# Side-chain choices in a minibinder for potato aspartic protease inhibitor 11

A phenylalanine on a cysteine-rich loop is the landmark of this site on aspartic protease inhibitor 11, from Solanum tuberosum. A 66-residue, three-helix minibinder lays its third helix against that ring.

Target sequence: ESPLPKPVLDTNGKELNPNSSYRIISIGRGALGGDVYLGKSPNSDAPCPDGVFRYNSDVGPSGTPVRFIPLSGGIFEDQLLNIQFNIATVKLCVSYTIWKVGNLNAYFRTMLLETGGTIGQADSSYFKIVKLSNFGYNLLYCPITPPFLCPFCRDDNFCAKVGVVIQNGKRRLALVNENPLDVLFQEV

Starting binder: MSEFFQIIRAASQKTEGLEEAIKALEEAMEKLERLIEEDKENKDNYHFLLILAYKVMQQNQKKLAQ

A model of the two together, with the target as the first chain:
């Protein structure tokens, strides 16, 4: 008799589905920032754009569409999923479309979001969509952890919020302790 | 607080001595777990560091397996 999972809704109130593409957009105007996009990470050796950013303003360019890949069934709040930029690209760059958390960045004292993940890999590529406020959705990074390797990790709250840091004047998505980004999902 | 980040950073940069780095992370994670219960005013900060430590430990475990 557990509560039924709540579907994640797009800007028209329709449930998200894995076969559609969405722009991840701002809940507000102005300085809250714009759409999420795939850009080039500074100092990256990757042959393809691999950084997850958001534009500085909501009046900027349209973001890079994503699709959401649930572990099973539909796309629900607080359930694990992978995120993939759903773009036409060259064969070399296909592997740089799945979102993941990168290695520790000493300057930012956190981990930045990048691409190069693998669907179904437990260690770096699982996220959740949640509501931490009444105004939009938030993204969490959630490492999947077998209980015997990390007993405290079985807590339902073992996830980090996704927010932004300023990298070379751009808003780079990163794990944060405070001020997670607030977003909506607009069907493309 | 800063001492935990320095442990995590040091472990993240290791290319050798990975078993030692993993052990240091496990010890830090145990201390962080206790601090989450004992110092609830800073619970969120300890929890964030715990997640970073765990992720770095996973990275080092993968390096060791290769």
């Amino acid at each position: 008799e557990s509560p039924l999972p709540k579907p994640v809704l797009d800007t028209n109130g329709k449930e998200l589905n894995p076969n559609s593409s969405y722009r991840i957009i701002s809940i507000g105007r102005g300085a809250l920032g714009g759409d999420v996009y795939l850009g080039k990470s500074p100092n990256s050796d990757a042959p393809c754009p691999d950084g997850v950013f958001r534009y500085n303003s909501d009046v900027g360019p349209s973001g890079t569409p994503v699709r959401f890949i649930p572990l099973s069934g539909g796309i629900f709040e607080d359930q694990l999923l992978n995120i993939q930029f759903n773009i036409a690209t060259v064969k070399l760059c296909v592997s740089y479309t799945i979102w993941k958390v990168g290695n520790l960045n000493a300057y930012f004292r956190t981990m930045l979001l990048e691409t190069g993940g693998t669907i179904g890999q437990a260690d770096s590529s699982y996220f959740k969509i949640v509501k931490l406020s009444n105004f939009g959705y938030n993204l969490l990074y959630c490492p999947i952890t077998p209980p015997f390797l990390c007993p405290f990790c079985r807590d339902d709250n073992f996830c980090a919020k996704v927010g932004v840091v300023i990298q070379n004047g751009k808003r780079r998505l990163a794990l944060v302790n405070e001020n997670p980004l607030d977003v909506l999902f607009q069907e493309v | 607080m800063s001492e935990f980040f320095q442990i995590i950073r040091a472990a993240s940069q290791k290319t050798e001595g990975l078993e030692e780095a993993i052990k240091a992370l496990e010890e830090a994670m145990e201390k962080l777990e206790r601090l989450i219960e004992e110092d609830k005013e800073n619970k969120d900060n300890y929890h964030f560091l715990l997640i970073l430590a765990y992720k770095v430990m996973q990275q080092n475990q993968k390096k060791l397996a290769q």

Every structure here is a computer prediction, and every outcome is calculated from the modelled interface rather than measured. Each mutant is made from, and compared with, the template, meaning the best design so far. All mutations are in the binder, and residues numbered above 100 belong to the target.

## F5Y, K40P and I51V

With F5Y, K40P and I51V, is predicted binding tightened or loosened? Greatly loosened, by the look of it. In the template, Phe5 of helix 1 rests on the target's Leu104 and Arg109, Ile51 of helix 3 meets Phe158, Cys159 and Ala160, and Lys40 sits in a loop without a lasting target contact. The mutant cannot be placed reliably on the target, so its contacts cannot show which mutation is responsible.

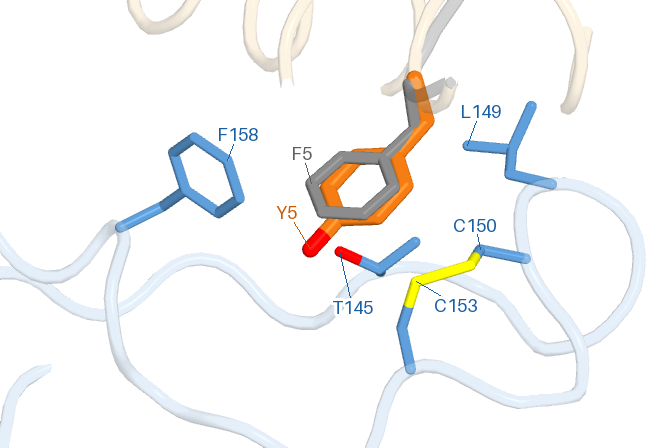
F5Y near target Thr145, Leu149 and Phe158, with the old binder laid onto the new pose; the old side chain is gray, the new one orange and the target's residues blue. Only one of the repeated predictions is pictured each time, with dashes for its possible hydrogen bonds; the text counts only contacts that most of the models share.

## E33L

I only have budget for mutants predicted to improve binding. Does E33L qualify? It qualifies; computed binding goes up. Position 33, on helix 2, lies against the target's Phe152 both before and after. The likely gain is a better chemical match, since a hydrocarbon side chain suits an aromatic ring more than a carboxylate that prefers water. E33L enters the template.

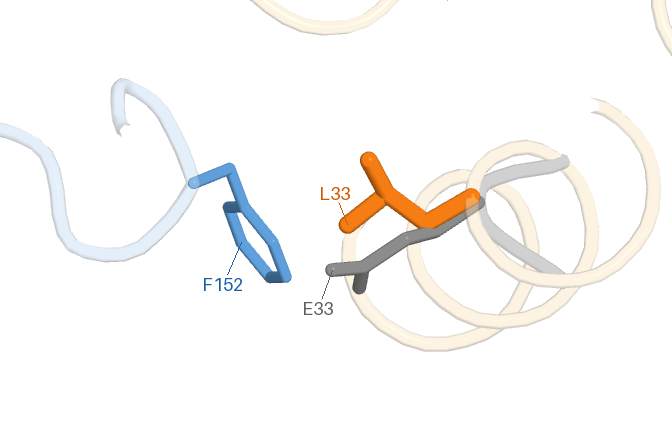
E33L beside the target's Phe152.

## I8V, F48M and Q59L

Do I8V, F48M and Q59L disrupt the binder's predicted association with the target? Yes, severely. In the template, Ile8 grazes Leu104, Phe48 covers Leu175, Val176 and Asn177, and Gln59 hydrogen-bonds to Asn103. No dependable bound arrangement emerges for the mutant. Losing the broad ring or the polar amide from helix 3 could be costly, but the effects cannot be separated.

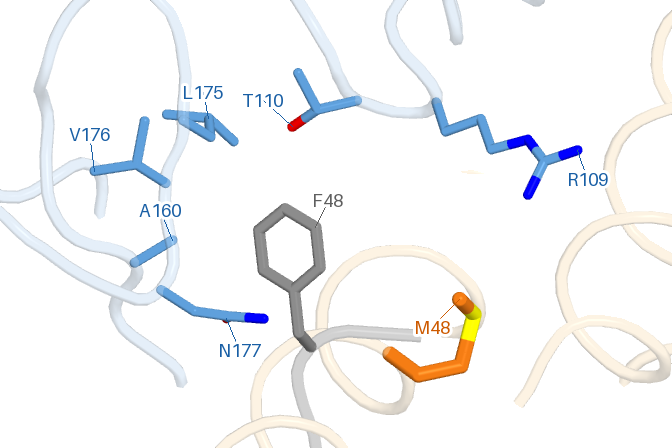
F48M with target Ala160, Leu175, Val176 and Asn177.

## D44E

Does D44E tighten or loosen modelled binding? Seemingly neither. Asp44, early in helix 3, only brushes the target's Asn177, whereas the longer glutamate forms a salt bridge with Lys161. Charge pairs near a surface compete with water, which may explain why this one adds so little. The template keeps Asp44.

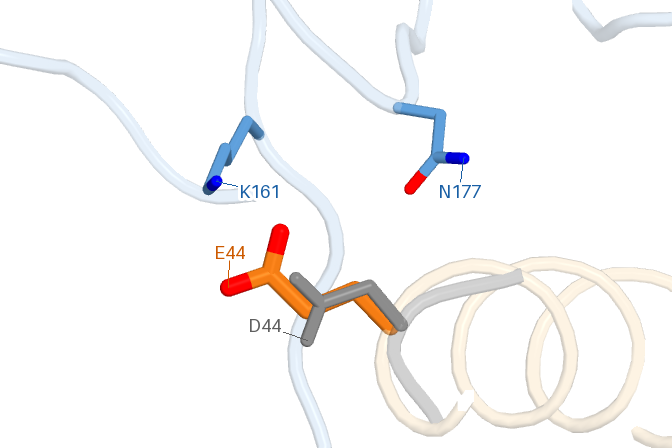
D44E with target Lys161 and Asn177.

## F5Y, R9L and Q61R

If only a predicted gain justifies the expense, does the mutant with F5Y, R9L and Q61R qualify? It does; modelled binding rises. Tyr5 keeps the old ring's contacts with Leu104 and Arg109. Leu9 touches Ala106, as arginine does, and adds Leu104. On helix 3, Arg61 reaches Leu149, where glutamine has no regular partner.

Fuller coverage of the two target leucines is a plausible reason, though no single mutation can take the credit. Tyr5 is evidently acceptable here, which turns suspicion for the earlier loss toward K40P or I51V. F5Y, R9L and Q61R all join the template.

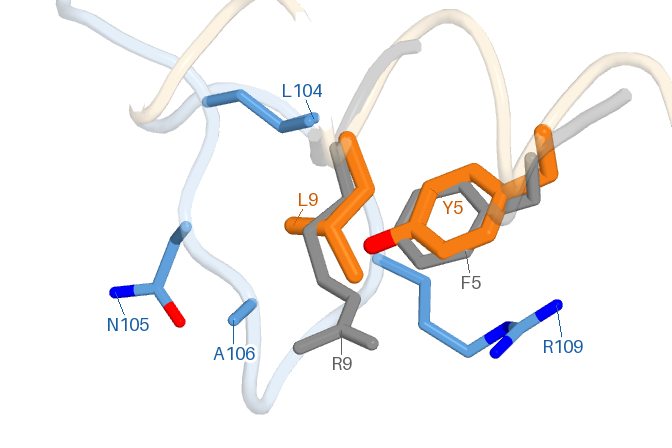
F5Y and R9L with target Leu104, Asn105, Ala106 and Arg109.

## L33A, I51V and Q58M

Are L33A, I51V and Q58M expected to disrupt association? Yes, it weakens in the prediction. Ala33 touches Phe152, Val51 retains isoleucine's partners and adds Pro143, and Met58 adds Leu149 to glutamine's contact with Asp123. Elsewhere, however, the binder's His47 loses its hydrogen bond to the Asn157 backbone, and Leu50 leaves Phe158. Smaller side chains at 33 and 51 may make the fit less snug, although neither is tested alone here.

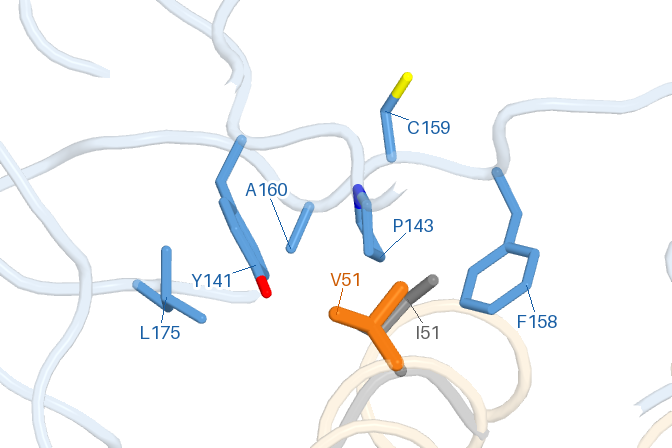
I51V among target Tyr141, Pro143, Phe158, Cys159 and Ala160.

## L50Q

With L50Q, is computed binding tightened or loosened? Tightened, it appears. Leu50, on helix 3, offers only nonpolar contact with the target's Phe158. Glutamine preserves that contact and hydrogen-bonds to the backbone of Phe152 and Arg154. Loops often leave backbone groups unpaired, and the amide probably satisfies some that leucine cannot. The binder's Met29 also settles against Cys150, Cys153 and Phe158. L50Q is carried forward.

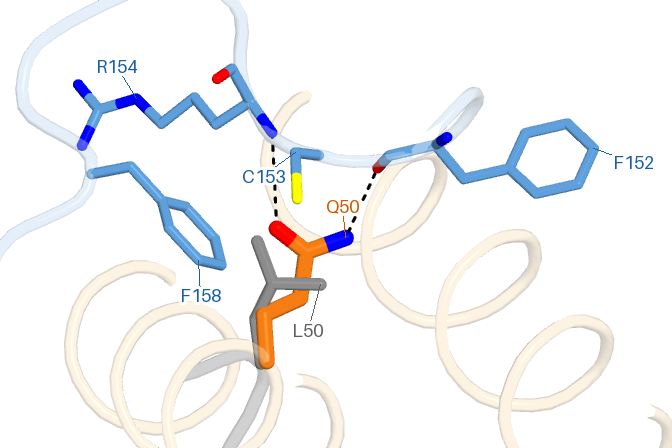
L50Q with target Phe152, Cys153, Arg154 and Phe158.

## Y5T

My budget covers only mutants expected to bind better. Does Y5T make the cut? It doesn't; predicted binding slips slightly. Tyr5 spans Leu104 and Arg109, while the short threonine scarcely reaches Arg109. New contacts from the binder's Met1 to Arg109 and Val56 to Leu104 may cushion the loss of the ring. Tyr5 stays.

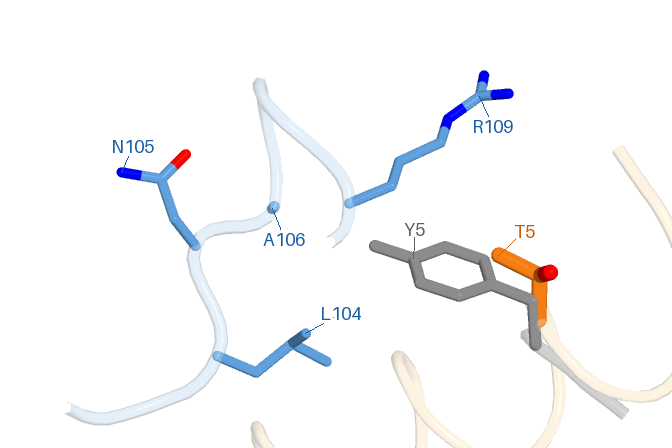
Y5T with target Leu104, Ala106 and Arg109.

## H47Y

Does H47Y disrupt the modelled association? No, it is essentially unaffected. His47, on helix 3, hydrogen-bonds to the backbone of Asn157 and Cys159 and leans on Phe158. Tyrosine gives these up to lie against Arg154, and the binder's Lys43 no longer sits near that like-charged arginine. The losses and gains may cancel, and the template keeps histidine.

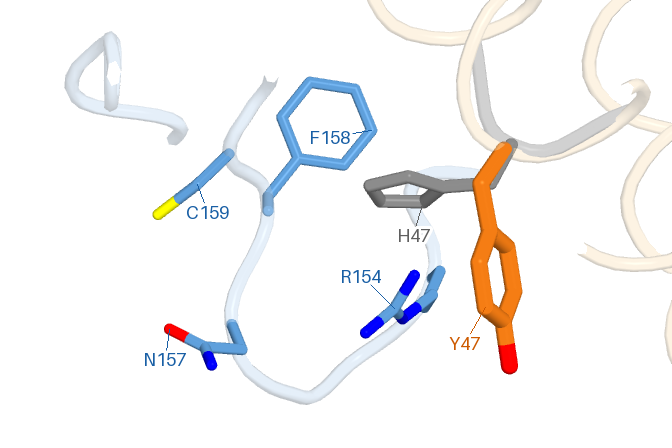
H47Y with target Arg154, Asn157, Phe158 and Cys159.

## I51A

Is predicted binding tighter or looser with I51A? Looser, by the look of it. Ile51 reaches Tyr141 and Ala160 on the target's strands as well as Phe158 and Cys159 on its loop. Alanine retains only Tyr141. A lone methyl group probably leaves this largely nonpolar space underfilled, and here the loss traces to a single mutation.

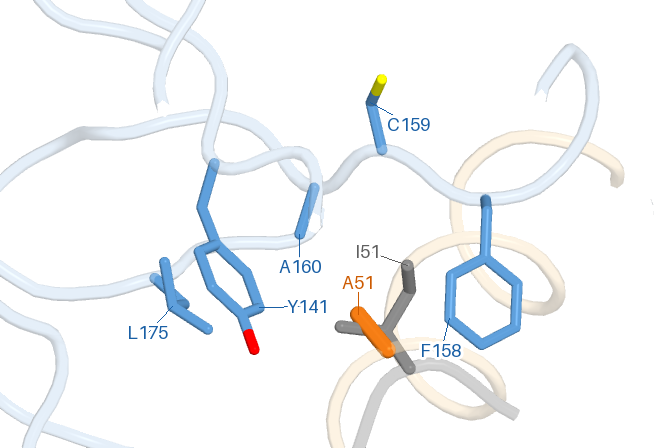
I51A with target Tyr141, Phe158, Cys159 and Ala160.

## E30L, I51W and Q59L

I can fund only predicted improvements. Is the combination of E30L, I51W and Q59L one of them? No; computed binding falls steeply, and the binder sits differently on the target. Position 30 still touches Phe152, but position 59 loses its faint contact with Asn103, and Trp51 lies on Thr110 and Met111, away from isoleucine's partners. The indole may be too large for the original space, though the other mutations could contribute.

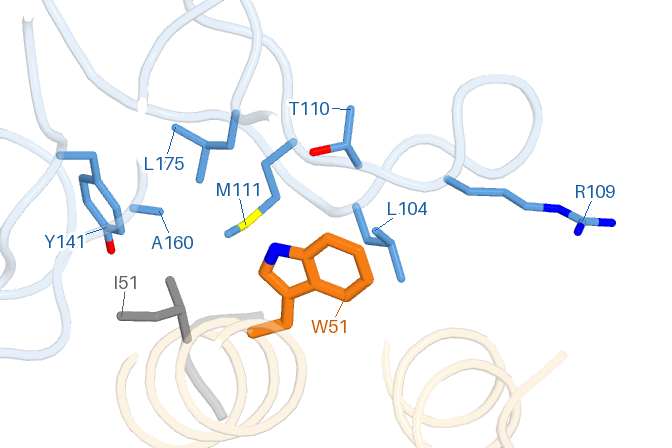
I51W with target Thr110, Met111, Tyr141 and Ala160.

## M29F

Does M29F disrupt the computed association? Yes, it is weakened. Met29, on helix 2, fits against Cys150, Cys153 and Phe158. Phenylalanine exchanges Cys153 for Leu149, while the binder's Glu30 loses Phe152 and Leu33 loses both Phe152 and Arg154. A rigid ring may disturb the seating of helix 2 where flexible methionine can adapt to the loop.

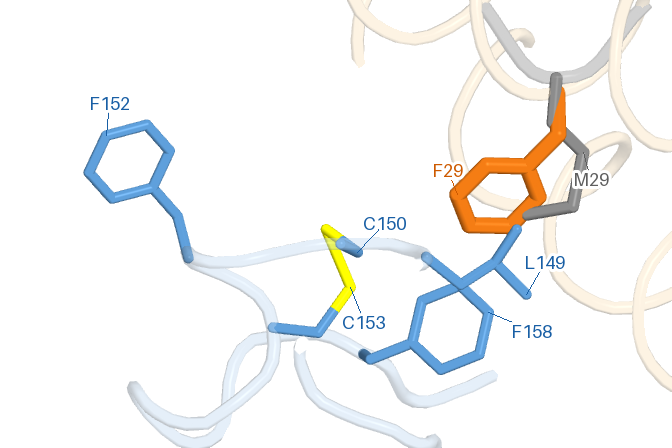
M29F with target Leu149, Cys150, Phe152, Cys153 and Phe158.

## L33A, Q50L and R61K

With L33A, Q50L and R61K, does modelled binding tighten or loosen? It appears to loosen, and the binder adopts another orientation. In the template, all three positions hold the target loop that runs through Leu149, Phe152 and Arg154. In the mutant, Ala33 and Leu50 lie by Asn103 and Leu104 instead, and Lys61 has no consistent partner. Weakening several holds on one loop at once plausibly lets the binder shift.

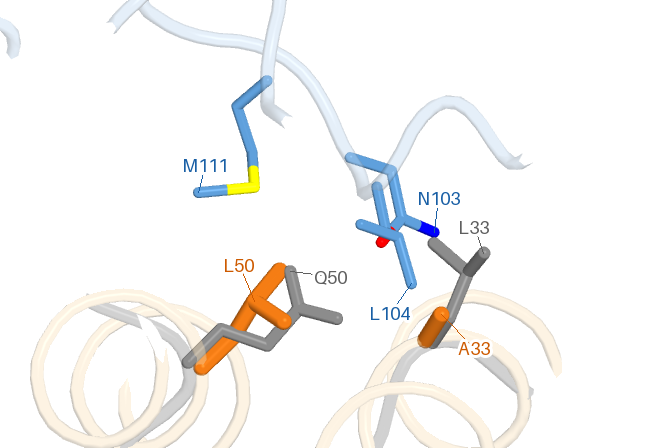
Q50L and L33A near target Asn103, Leu104 and Met111, with the old binder superimposed on the new pose.

## N45Y

Does N45Y earn a place in a budget reserved for predicted gains? It doesn't; expected binding drops sharply. Asn45, near the start of helix 3, hydrogen-bonds to the target's Asn177. With tyrosine the binder docks differently, and the new ring finds no stable contact. Its bulk may be hard to accommodate in the original arrangement, so the lost hydrogen bond need not be the main cause.

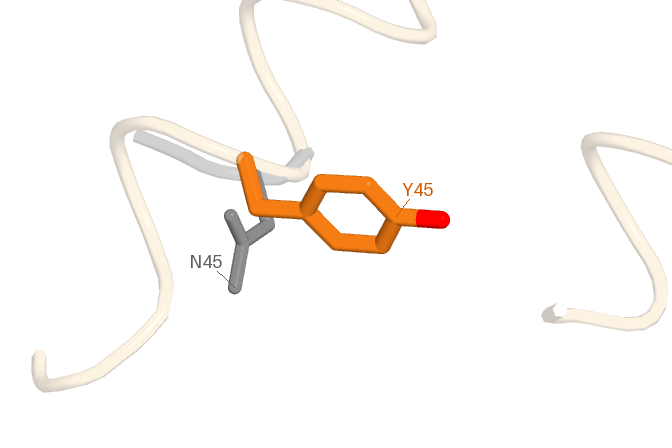
N45Y with the old binder laid onto the new pose and no target residue near enough to draw.

## H47K, Y54F and K55R

Do H47K, Y54F and K55R disrupt predicted association? Probably, though the result is uncertain. Lys47 trades histidine's bonds to the Asn157 and Cys159 backbone for a salt bridge with Asp155. Phe54 keeps tyrosine's packing but lacks the hydroxyl for bonding to the Ile144 backbone. Arg55 stays on Val101 and Met111 and adds hydrogen bonds to the backbone of Val101, Gly102 and Asp123. The new polar contacts seem not to repay those lost, and the template stands.

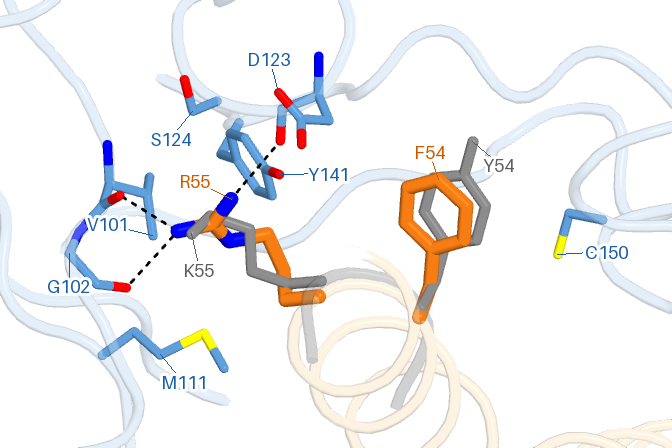
Y54F and K55R with target Val101, Gly102, Met111, Asp123 and Cys150.

## Y5W, D44E and N45G

With Y5W, D44E and N45G, is expected binding tightened or loosened? Apparently neither. Trp5 keeps Leu104 and Arg109 and adds Ala106. Glu44 only skims Lys161 and Asn177, and Gly45 gives up the hydrogen bond to Asn177. Either that bond is dispensable or the other changes make up for it. Both readings fit the idea that the trouble with Tyr45 is size. None of these mutations is kept.

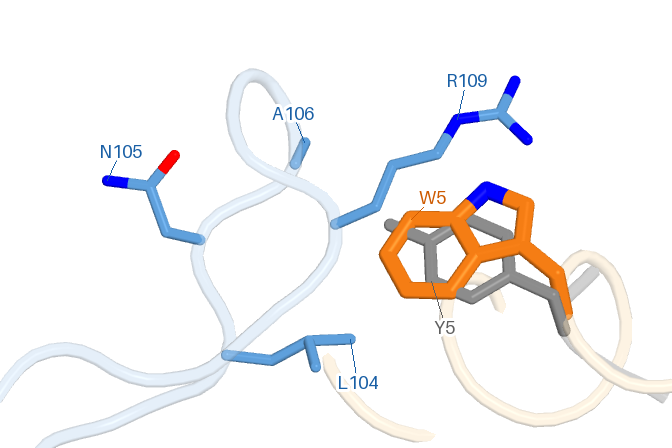
Y5W with target Leu104, Asn105, Ala106 and Arg109.

## Q6A, Q58F and R61V

I can afford only mutants with better predicted binding. Do Q6A, Q58F and R61V together qualify? They don't; computed binding is flat. Ala6 drops a marginal contact with Arg109. Phe58 stays on Asp123 and adds Ala122 and Leu149, while Val61 touches Leu149 without arginine's hydrogen bond to its backbone. The binder's Met29 also loses its loop contacts, so the added packing may merely offset the losses.

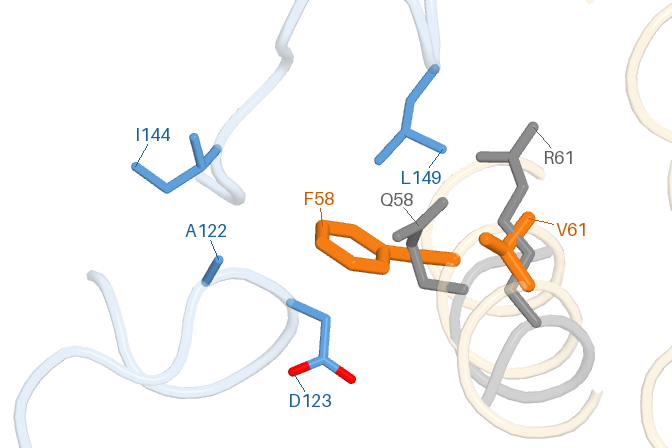
Q58F and R61V with target Ala122, Asp123, Ile144 and Leu149.

## E30V, I51M and Y54S

Is modelled association disrupted by E30V, I51M and Y54S? Yes, heavily. Val30 remains on Phe152, and Met51 keeps isoleucine's partners while adding Pro143. The conspicuous change is at 54: tyrosine lies among Pro143, Thr145, Cys150, Cys153 and Phe158 and bonds to the Ile144 backbone, whereas serine reaches only Phe158. Removing that ring is the likeliest cause, although Y54S is not tested alone.

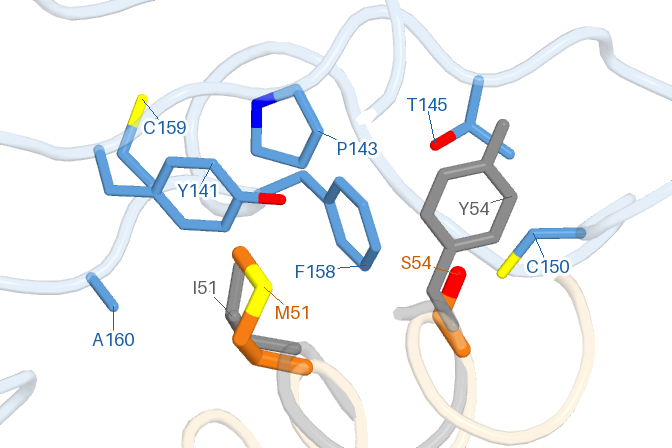
I51M and Y54S with target Tyr141, Pro143, Thr145, Cys150 and Phe158.

## D44P

With D44P, is predicted binding tightened or loosened? Seemingly neither. Aspartate and proline both make only glancing contact with Asn177, and the binder's His47 swaps a hydrogen bond to Asn157 for one to Arg154. Proline is often tolerated in the first turn of a helix, which may be why it costs little here. The template is unchanged.

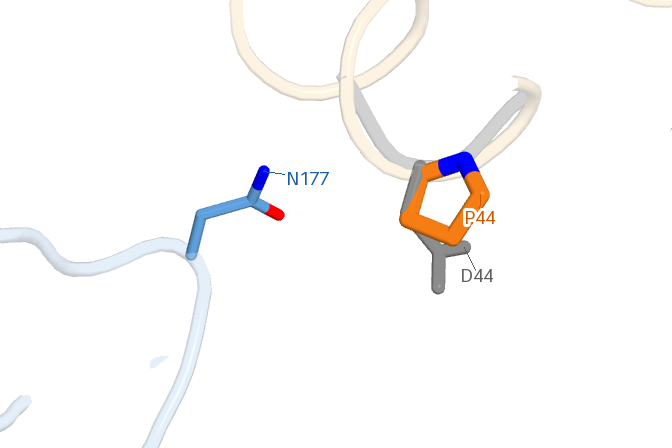
D44P beside the target's Asn177.

## What this target wants from a binder

The best design overall is the L50Q mutant, which also carries F5Y, R9L, E33L and Q61R. Its predicted binding is far better than that of the starting binder, and its interface is modelled with confidence.

Final binder: MSEFYQIILAASQKTEGLEEAIKALEEAMEKLLRLIEEDKENKDNYHFLQILAYKVMQQNRKKLAQ

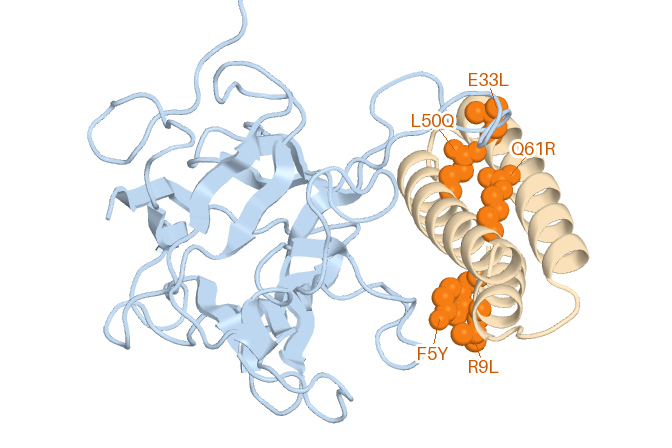
The whole final complex, with the target pale blue, the binder pale orange and the side chains that differ from the start as orange spheres.

The predictions favor an interface carried by helix 3 around the target's Phe158. Binder position 51 does best with a medium-sized nonpolar side chain such as isoleucine, position 54 with a ring, probably tyrosine, and position 50 with a glutamine that both packs and bonds to the loop backbone. Phe48 covers the patch around Leu175 and seems worth keeping, although the evidence at 48 and 54 comes from combined mutations.

On the flanks, the models prefer flexible methionine at 29 and leucine at 33 against the loop bearing Phe152. An aromatic residue at 5, leucine at 9 and arginine at 61 are favored as a group, covering the target's Leu104 and Leu149. Position 44 is permissive, and 47 accepts tyrosine as well as histidine.

The predictions argue against shrinking 51 or 54, against bulky rings at 29, 45 and probably 51, and against removing several holds on the Phe152 loop together. They also give little reason to chase peripheral salt bridges, favoring side chains that fit the available space and pair with the target's loop backbone.